Nanobody design against a Streptomyces carrier domain

The site on this carrier domain-containing protein from Streptomyces poses a problem of mixed chemistry. Greasy side chains, which favor burial, lie among serines and charged groups, which give up water at a cost unless they find a polar partner. A binder, here a 113-residue nanobody, has to accommodate both. All structures here are computed, and every verdict on binding comes from a prediction about the interface rather than a measurement.

Target sequence: MEDTAATASAPAERVRKVLFSVLGTSVDASRVGPDTDLWDAGMDSLLSVSLLVALEDEFDVEFPDELLTRETFSSVDRITAAVGTLVER

Starting nanobody: QVQLVESGGGLVQPGRSLRLSCAASGYTISGRWTAWYRQAPGKQRELVASIIDEGNIGYADSVKGRFTISRDNGKNTVYLQMNSLKPEDTAVYYCNVLPGRYWGQGTQVTVSS

Predicted structure:
């Protein structure tokens, strides 16, 4: 039981950091809120692949097939919820 | 149990075309993320094209307008049609399904006169 506090810290902030590390300067971060539709904001299939890999690395998780959907990657909120279920175990 | 087999690479002159194939077994690619990557000598592997479905396809800027990704669900196969090939397209091309998990062995594409 060494470090349980780390799993409670700001997952949405970590998701945002990964997201913008992948997008780079292609999208204005100040215009992406928690429920902003990422597909409308300029994410495409190519960026979503890069984002998936980066999220799995950041959180040390594997997305199961049922979460690999366009809906899961439609907003920071949706990604954060999906990641939250995977890190909880 | 998942296997990916890339094919269709070769040596071609600039301006010519090649069609790469990635046949998947042990995994159904319909409706899933499938992508092509390439790695040139001395460079990092880069994502070239991806497809989720016909309404969601993406390309790297360096290949837009020249490369087309497509999928034949009946054959469980993803294709990369590469037109107007340039020497900078020289690389080993890999297909990938469930991004970050399953990779093929790669197929060499060399564009040289």
């Amino acid at each position: 039981m060494e470090d349980t506090a780390a799993t409670a810290s700001a997952p949405a902030e970590r998701v945002r950091k990964v997201l913008f590390s992948v997008l780079g300067t292609s999208v204005d971060a100040s215009r992406v809120g928690p429920d902003t539709d990422l597909w409308d904001a300029g994410m495409d299939s190519l960026l979503s692949v890069s984002l998936l890999v980066a999220l799995e690395d950041e959180f040390d998780v594997e997305f199961p097939d049922e979460l690999l959907t366009r809906e899961t990657f439609s907003s920071v909120d949706r990604i954060t919820a999906a990641v939250g279920t995977l890190v909880e175990r | 149990q998942v296997q990916l087999v890339e094919s269709g690479g070769g040596l071609v002159q600039p301006g010519r075309s090649l069609r790469l194939s990635c046949a998947a077994s042990g995994y159904t690619i319909s409706g899933r993320w499938t992508a092509w990557y390439r790695q040139a000598p001395g460079k990092q592997r880069e994502l070239v094209a991806s497809i989720i479905d016909e309404g969601n396809i993406g390309y790297a800027d360096s290949v837009k307008g020249r490369f087309t990704i497509s999928r034949d669900n009946g054959k469980n196969t993803v294709y990369l049609q590469m037109n107007s090939l340039k020497p900078e397209d020289t690389a080993v091309y890999y297909c990938n399904v469930l991004p970050g998990r399953y990779w093929g062995q790669g197929t060499q594409v060399t564009v040289s006169s």

Residues are numbered sequentially along each chain, without an antibody numbering scheme. The site includes the target's helical residues Trp39, Ser45, Leu46, Ser48, Val49, Leu52, Glu56, Asp65 and Arg70, and its loop residues Glu62, Phe63, Pro64, Leu68 and Thr69. Each mutant is made from, and compared with, the best design so far, called the parent. All mutations are in the nanobody.

Mutant 1. Gly100Ile, in CDR3, is predicted to be harmless, with no clear benefit. The glycine has no steady contact with the target, and isoleucine only grazes the target's Val53 and Glu56. There seems to be room for a branched side chain but little surface for it to bury. The starting design remains the parent.

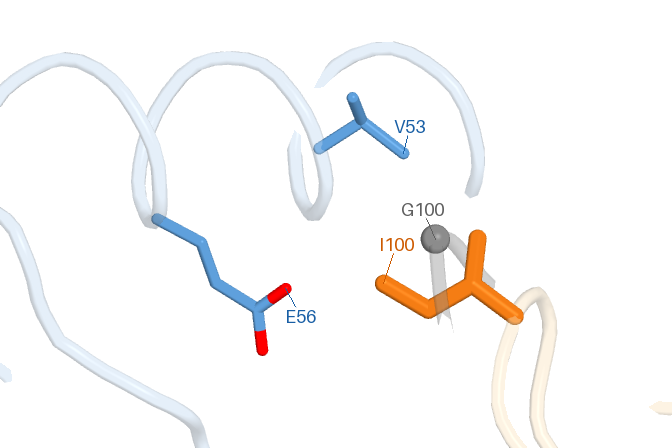
Gly100Ile near the target's Val53 and Glu56, with the old side chain gray, the new one orange and target residues blue. Only one of the repeated predictions is pictured each time, with dashes for its possible hydrogen bonds; the description keeps to bonds found in a majority of the models.

Mutant 2. Ser50Trp, in CDR2, is expected to reduce affinity sharply. The serine hydrogen-bonds to the target's Ser45 and to the backbone of Ser45 and Leu46. With tryptophan, the nanobody cannot be placed reliably. A hydroxyl reaches backbone atoms only at close range, so an indole probably overfills the space as well as removing those bonds.

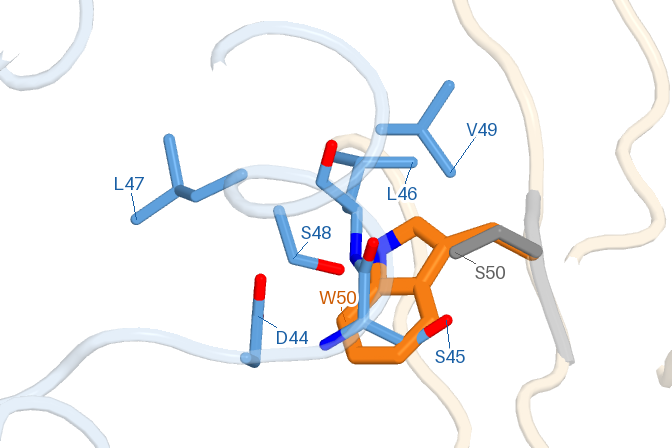
Ser50Trp laid onto the earlier design's pose, beside target residues Asp44 through Val49.

Mutant 3. Arg101Gly, in CDR3, underperforms in silico by a wide margin. Arginine lies against the target's Glu62 and hydrogen-bonds to the backbone of Phe63, whereas the glycine mutant yields no dependable model of the complex. This acidic stretch appears to need a side chain that can reach it and donate a hydrogen bond.

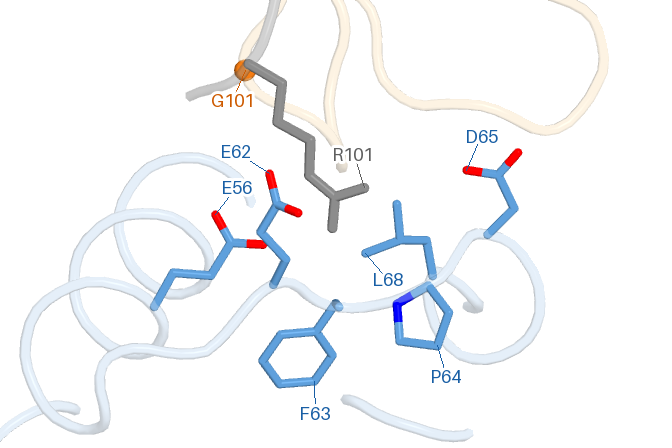
Arg101Gly laid onto the earlier design's pose, with the target's Glu56, Glu62 and Phe63.

Mutant 4. Arg101Glu is predicted to bind more weakly than the parent. The arginine's contacts with the target's Glu62 and Phe63 again give way to an uncertain placement. Glutamate retains some length, but it normally cannot donate a hydrogen bond, and its charge is probably unwelcome near the target's Glu56 and Glu62.

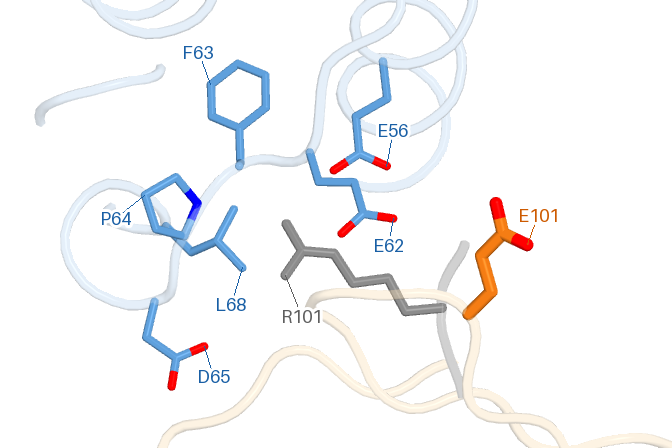
Arg101Glu with the target's Glu56, Glu62, Phe63 and Asp65.

Mutant 5. Ile57Thr in CDR2 and Arg101His in CDR3 together outperform the parent in silico. Residue 57 only brushes the target's Ser45, before and after. Histidine keeps the contact with the target's Glu62 and trades the Phe63 backbone bond for a hydrogen bond to Glu56. Elsewhere, the nanobody's Ser50 gains contact with Leu46 and its Leu98 with Leu52. Its Trp33 loses a hydrogen bond to Ser48 and contact with Val49, and its Asn56 loses a bond to the Ser45 backbone. Histidine fits the idea that position 101 needs a donor, though neither mutation is tested alone and neither can take the credit. Both are carried forward.

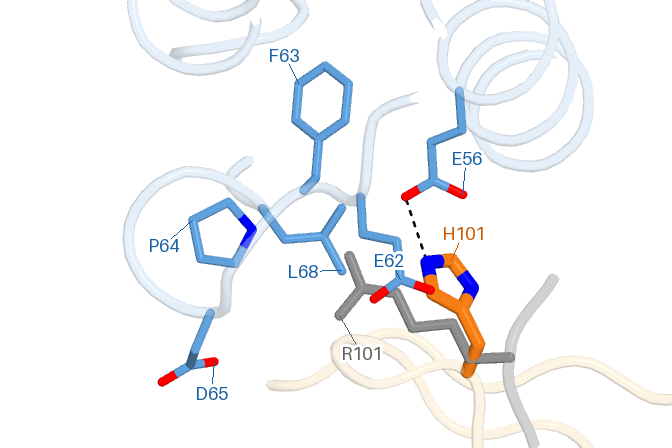
Arg101His with the target's Glu56, Glu62 and Phe63.

Mutant 6. Gly58Tyr, in CDR2, is predicted to be very harmful. Glycine sits in light contact with the target's Ser45 and Leu46, and the tyrosine mutant has no credible bound arrangement. The light contact may reflect a close approach that leaves no space for a ring.

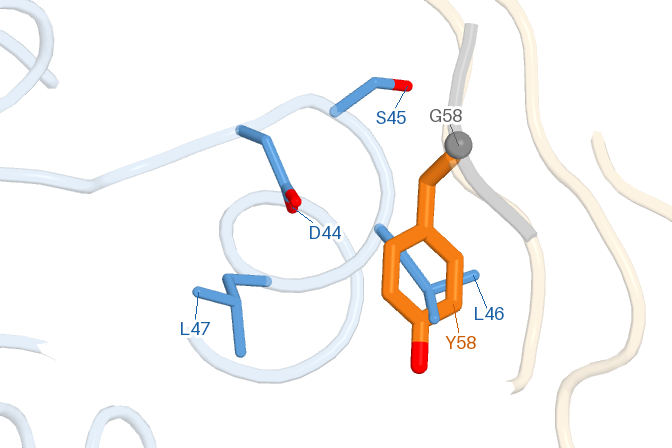
Gly58Tyr laid onto the earlier design's pose, next to the target's Asp44, Ser45, Leu46 and Leu47.

Mutant 7. Pro99Gly, in CDR3, is expected to enhance affinity greatly. In the current parent, proline rests against the target's Pro64, Asp65 and Leu68, while glycine merely skims these and Phe63. The gains appear in CDR1, where the nanobody's Tyr27 now touches and hydrogen-bonds to Asp65 and its Trp33 hydrogen-bonds to the Leu68 backbone. Removing the rigid ring plausibly lets the nanobody settle so that another loop engages. Gly99 joins the parent.

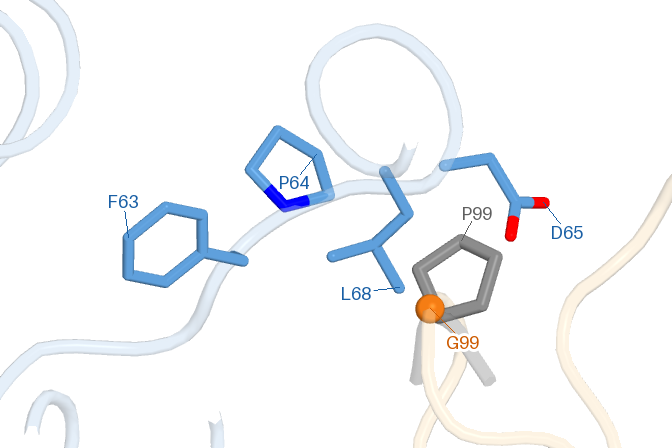
Pro99Gly with the target's Phe63, Pro64, Asp65 and Leu68.

Mutant 8. With Glu54Asp, in CDR2, the nanobody is predicted to bind more tightly. Glutamate has no steady partner, but aspartate forms a salt bridge with the target's Arg70. The nanobody's Trp33 also picks up Val49 and Leu52, while its Ser50 loses the bond from its own backbone to Ser45. Since the charge is unchanged, the likely advantage is geometric, with the shorter, less mobile side chain holding its carboxylate where the arginine can meet it. Asp54 is carried forward.

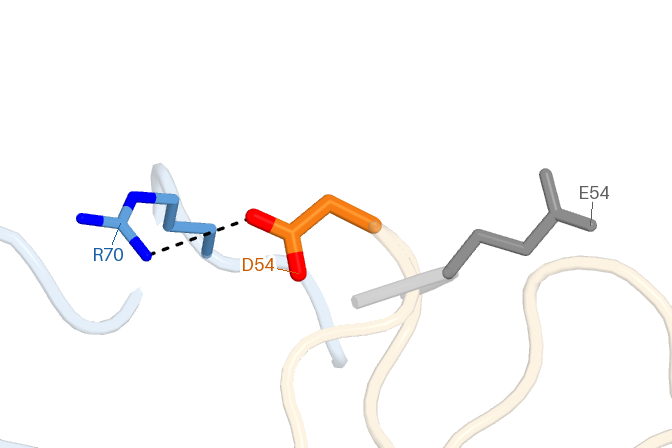
Glu54Asp with the target's Arg70, the old binder laid onto the new pose.

Mutant 9. Ser50Trp, now made in the updated parent, falls far behind it in silico. Serine here hydrogen-bonds to the target's Ser45 and the Ser45 and Leu46 backbone, and lies against Leu46. Tryptophan once more leaves the binding mode unresolved. The same result in two backgrounds suggests that the restriction is local to this tight, polar spot.

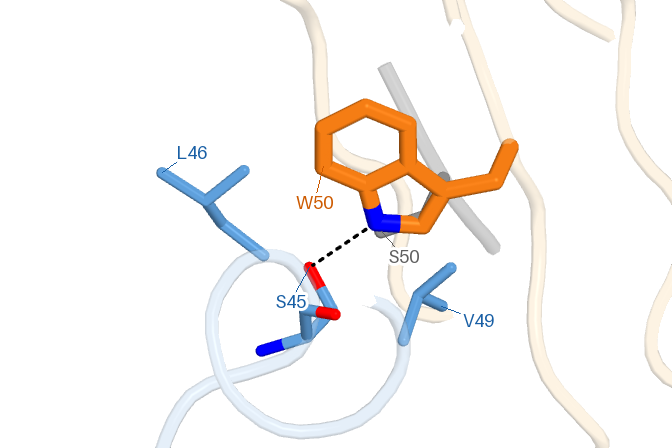
Ser50Trp with the target's Ser45, Leu46 and Val49.

Mutant 10. Tyr27Arg, in CDR1, is expected to reduce affinity. Tyrosine both lies against the target's Asp65 and hydrogen-bonds to it, while arginine finds no lasting contact. Opposite charge is evidently no guarantee of a salt bridge. The stiff ring may position a donor better than a flexible chain that can drift into solvent.

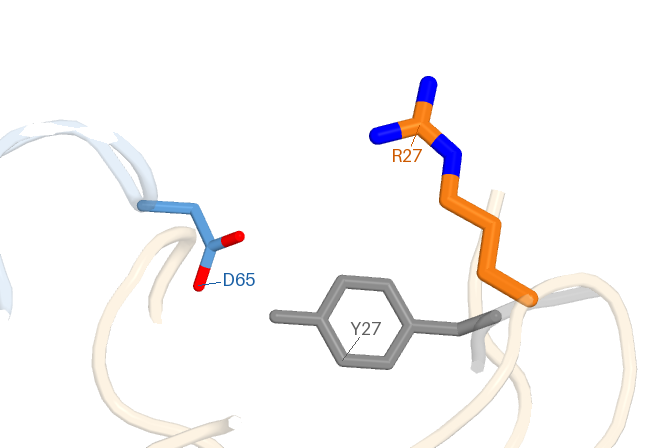
Tyr27Arg with the target's Asp65.

Mutant 11. Trp33Ile, in CDR1, is predicted to bind much more weakly. Tryptophan spans the target's Ser48, Val49, Leu52, Leu68, Thr69 and Phe73 and hydrogen-bonds to the Leu68 backbone. Isoleucine keeps only a contact with Leu68. The nanobody's Ser50 regains its backbone bond to Ser45 and its Ile52 reaches Arg70, but these do not compensate. Hydrophobicity alone seems insufficient, as isoleucine lacks both the breadth and the NH donor of an indole.

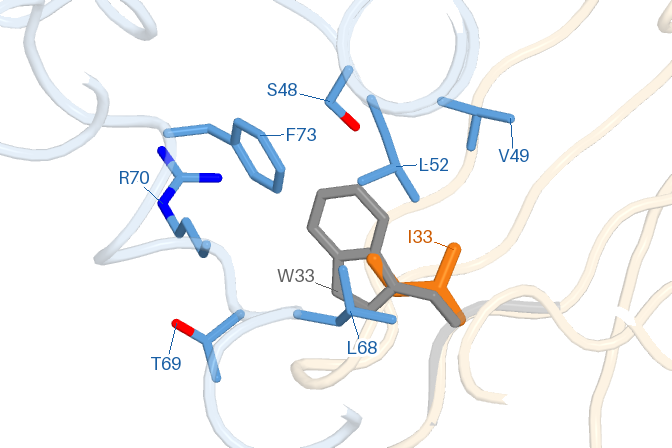
Trp33Ile with the target's Ser48, Val49, Leu52, Leu68, Thr69, Arg70 and Phe73.

Mutant 12. The CDR1 pair Tyr27Asn and Trp33Ser is predicted to do substantial harm. Asparagine loses the tyrosine's hold on the target's Asp65, and serine retains only a faint touch on Leu68 from the tryptophan's broad footprint. The nanobody's Ser50 recovers its backbone bond to Ser45, and its Ile52 and Asp54 gain packing against Arg70. The two mutations cannot be separated here, but the result agrees with the single replacements in suggesting that both aromatic rings matter.

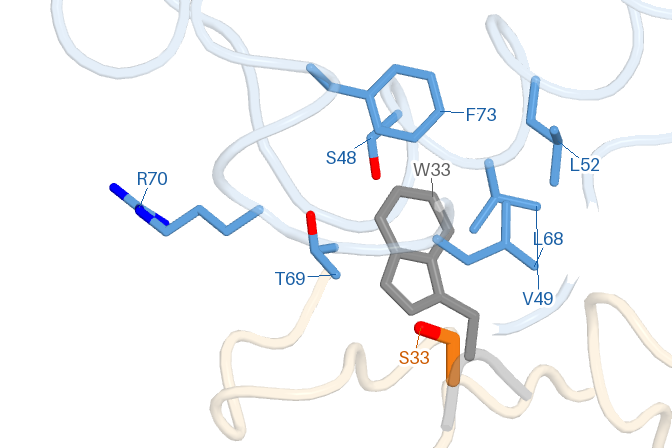
Trp33Ser with the target's Val49, Leu52, Leu68 and Phe73.

Mutant 13. Gly58Pro is expected to cut affinity steeply. Glycine's slight contact with the target's Ser45 and Leu46 is replaced by a complex too uncertain to interpret. Proline is much smaller than tyrosine, so even modest bulk may be excessive here, though its constrained backbone could also distort the nanobody.

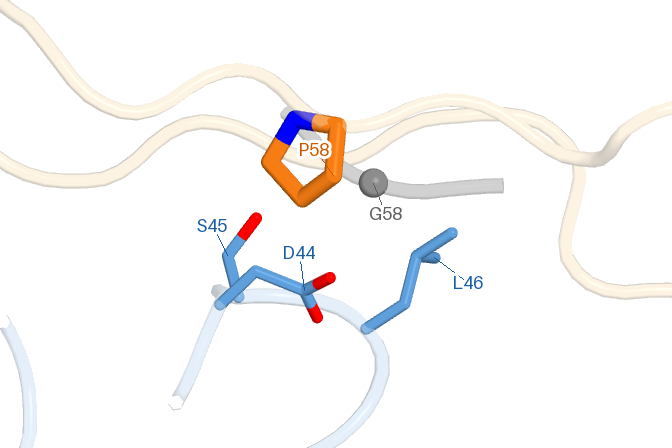
Gly58Pro beside the target's Asp44, Ser45 and Leu46.

Mutant 14. Asn56His, in CDR2, performs about as well as the parent in silico. Both residues hydrogen-bond through their backbone to the target's Ser45, an interaction that needs no particular side chain. Histidine adds a hydrogen bond to Arg70, and the contacts do not explain why this brings no clear gain. The parent keeps Asn56.

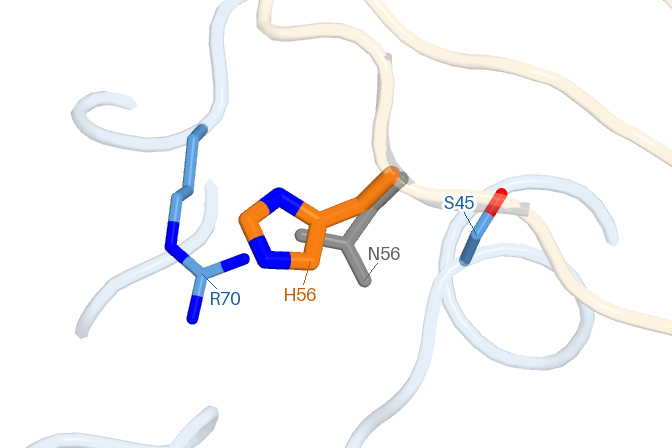
Asn56His with the target's Ser45 and Arg70.

Mutant 15. For Gly58Phe, predicted binding is far weaker. Where glycine just meets the target's Ser45 and Leu46, phenylalanine allows no trustworthy placement. It behaves like tyrosine despite lacking the hydroxyl, and together with proline this points to a shortage of room as the simplest common cause.

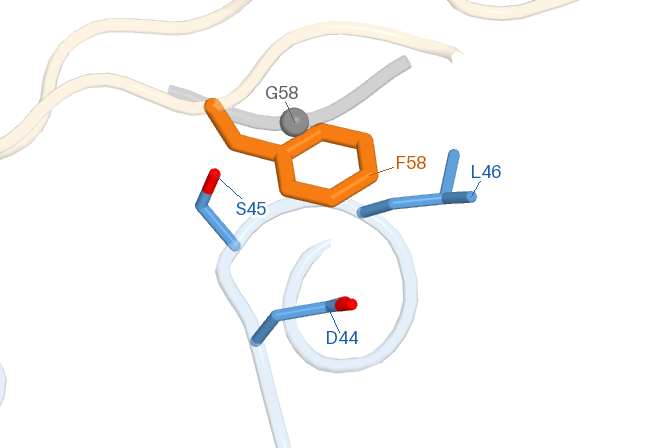
Gly58Phe beside the target's Asp44, Ser45 and Leu46.

Mutant 16. Asp53Leu in CDR2, combined with Gly99Lys in CDR3, underperforms heavily in silico. Aspartate touches the target's Thr69 and hydrogen-bonds to the Arg70 backbone, while leucine has no stable contact. Lysine lies against Asp65 without forming a salt bridge. The nanobody's Ser50 shifts its packing from Leu46 to Ser45, and its Tyr27 and Trp33 lose the hydrogen bonds that arrived with Gly99. That pattern suggests bulk at 99 unsettles CDR1, but the loss of Asp53 may contribute as much or more.

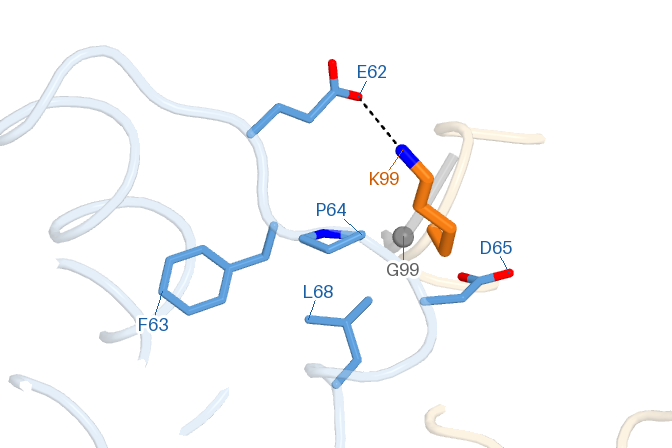
Gly99Lys with target residues Glu62 through Asp65 and Leu68.

The best design overall is mutant 8, which carries Glu54Asp, Ile57Thr, Pro99Gly and Arg101His. It far outperforms the starting nanobody in silico, and its interface is modelled with confidence.

Final nanobody: QVQLVESGGGLVQPGRSLRLSCAASGYTISGRWTAWYRQAPGKQRELVASIIDDGNTGYADSVKGRFTISRDNGKNTVYLQMNSLKPEDTAVYYCNVLGGHYWGQGTQVTVSS

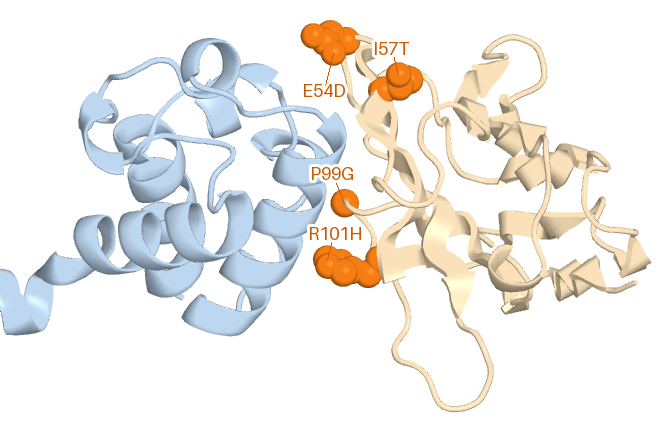
The whole final complex, with the target pale blue, the binder pale orange and side chains that differ from the start as orange spheres.

The predictions favor a binder built around a broad aromatic side chain, Trp33, that covers the target's Val49, Leu52, Leu68 and Phe73 and bonds to the Leu68 backbone. The nanobody's Leu47, Ile52 and Leu98 extend this hydrophobic cover, although none is varied. Near the target's Ser45 and Leu46, the models prefer a small hydroxyl at nanobody position 50 and glycine at 58. Glycine is also preferred at 99, apparently because it lets CDR1 engage.

Around that core, the predictions favor well-placed polar partners. The target's Asp65 takes a hydrogen bond from Tyr27 and a salt bridge from the unvaried Arg32, its Glu56 and Glu62 suit a donor such as His101, and its Arg70 pairs with the short acid Asp54 while Asp53 bonds to the backbone. Positions 56 and 100 each tolerate the one substitution tried. The changes to avoid, by these predictions, are added bulk at 50 or 58, proline at 99, glycine or an acid at 101, and loss of the aromatic ring at 27 or 33.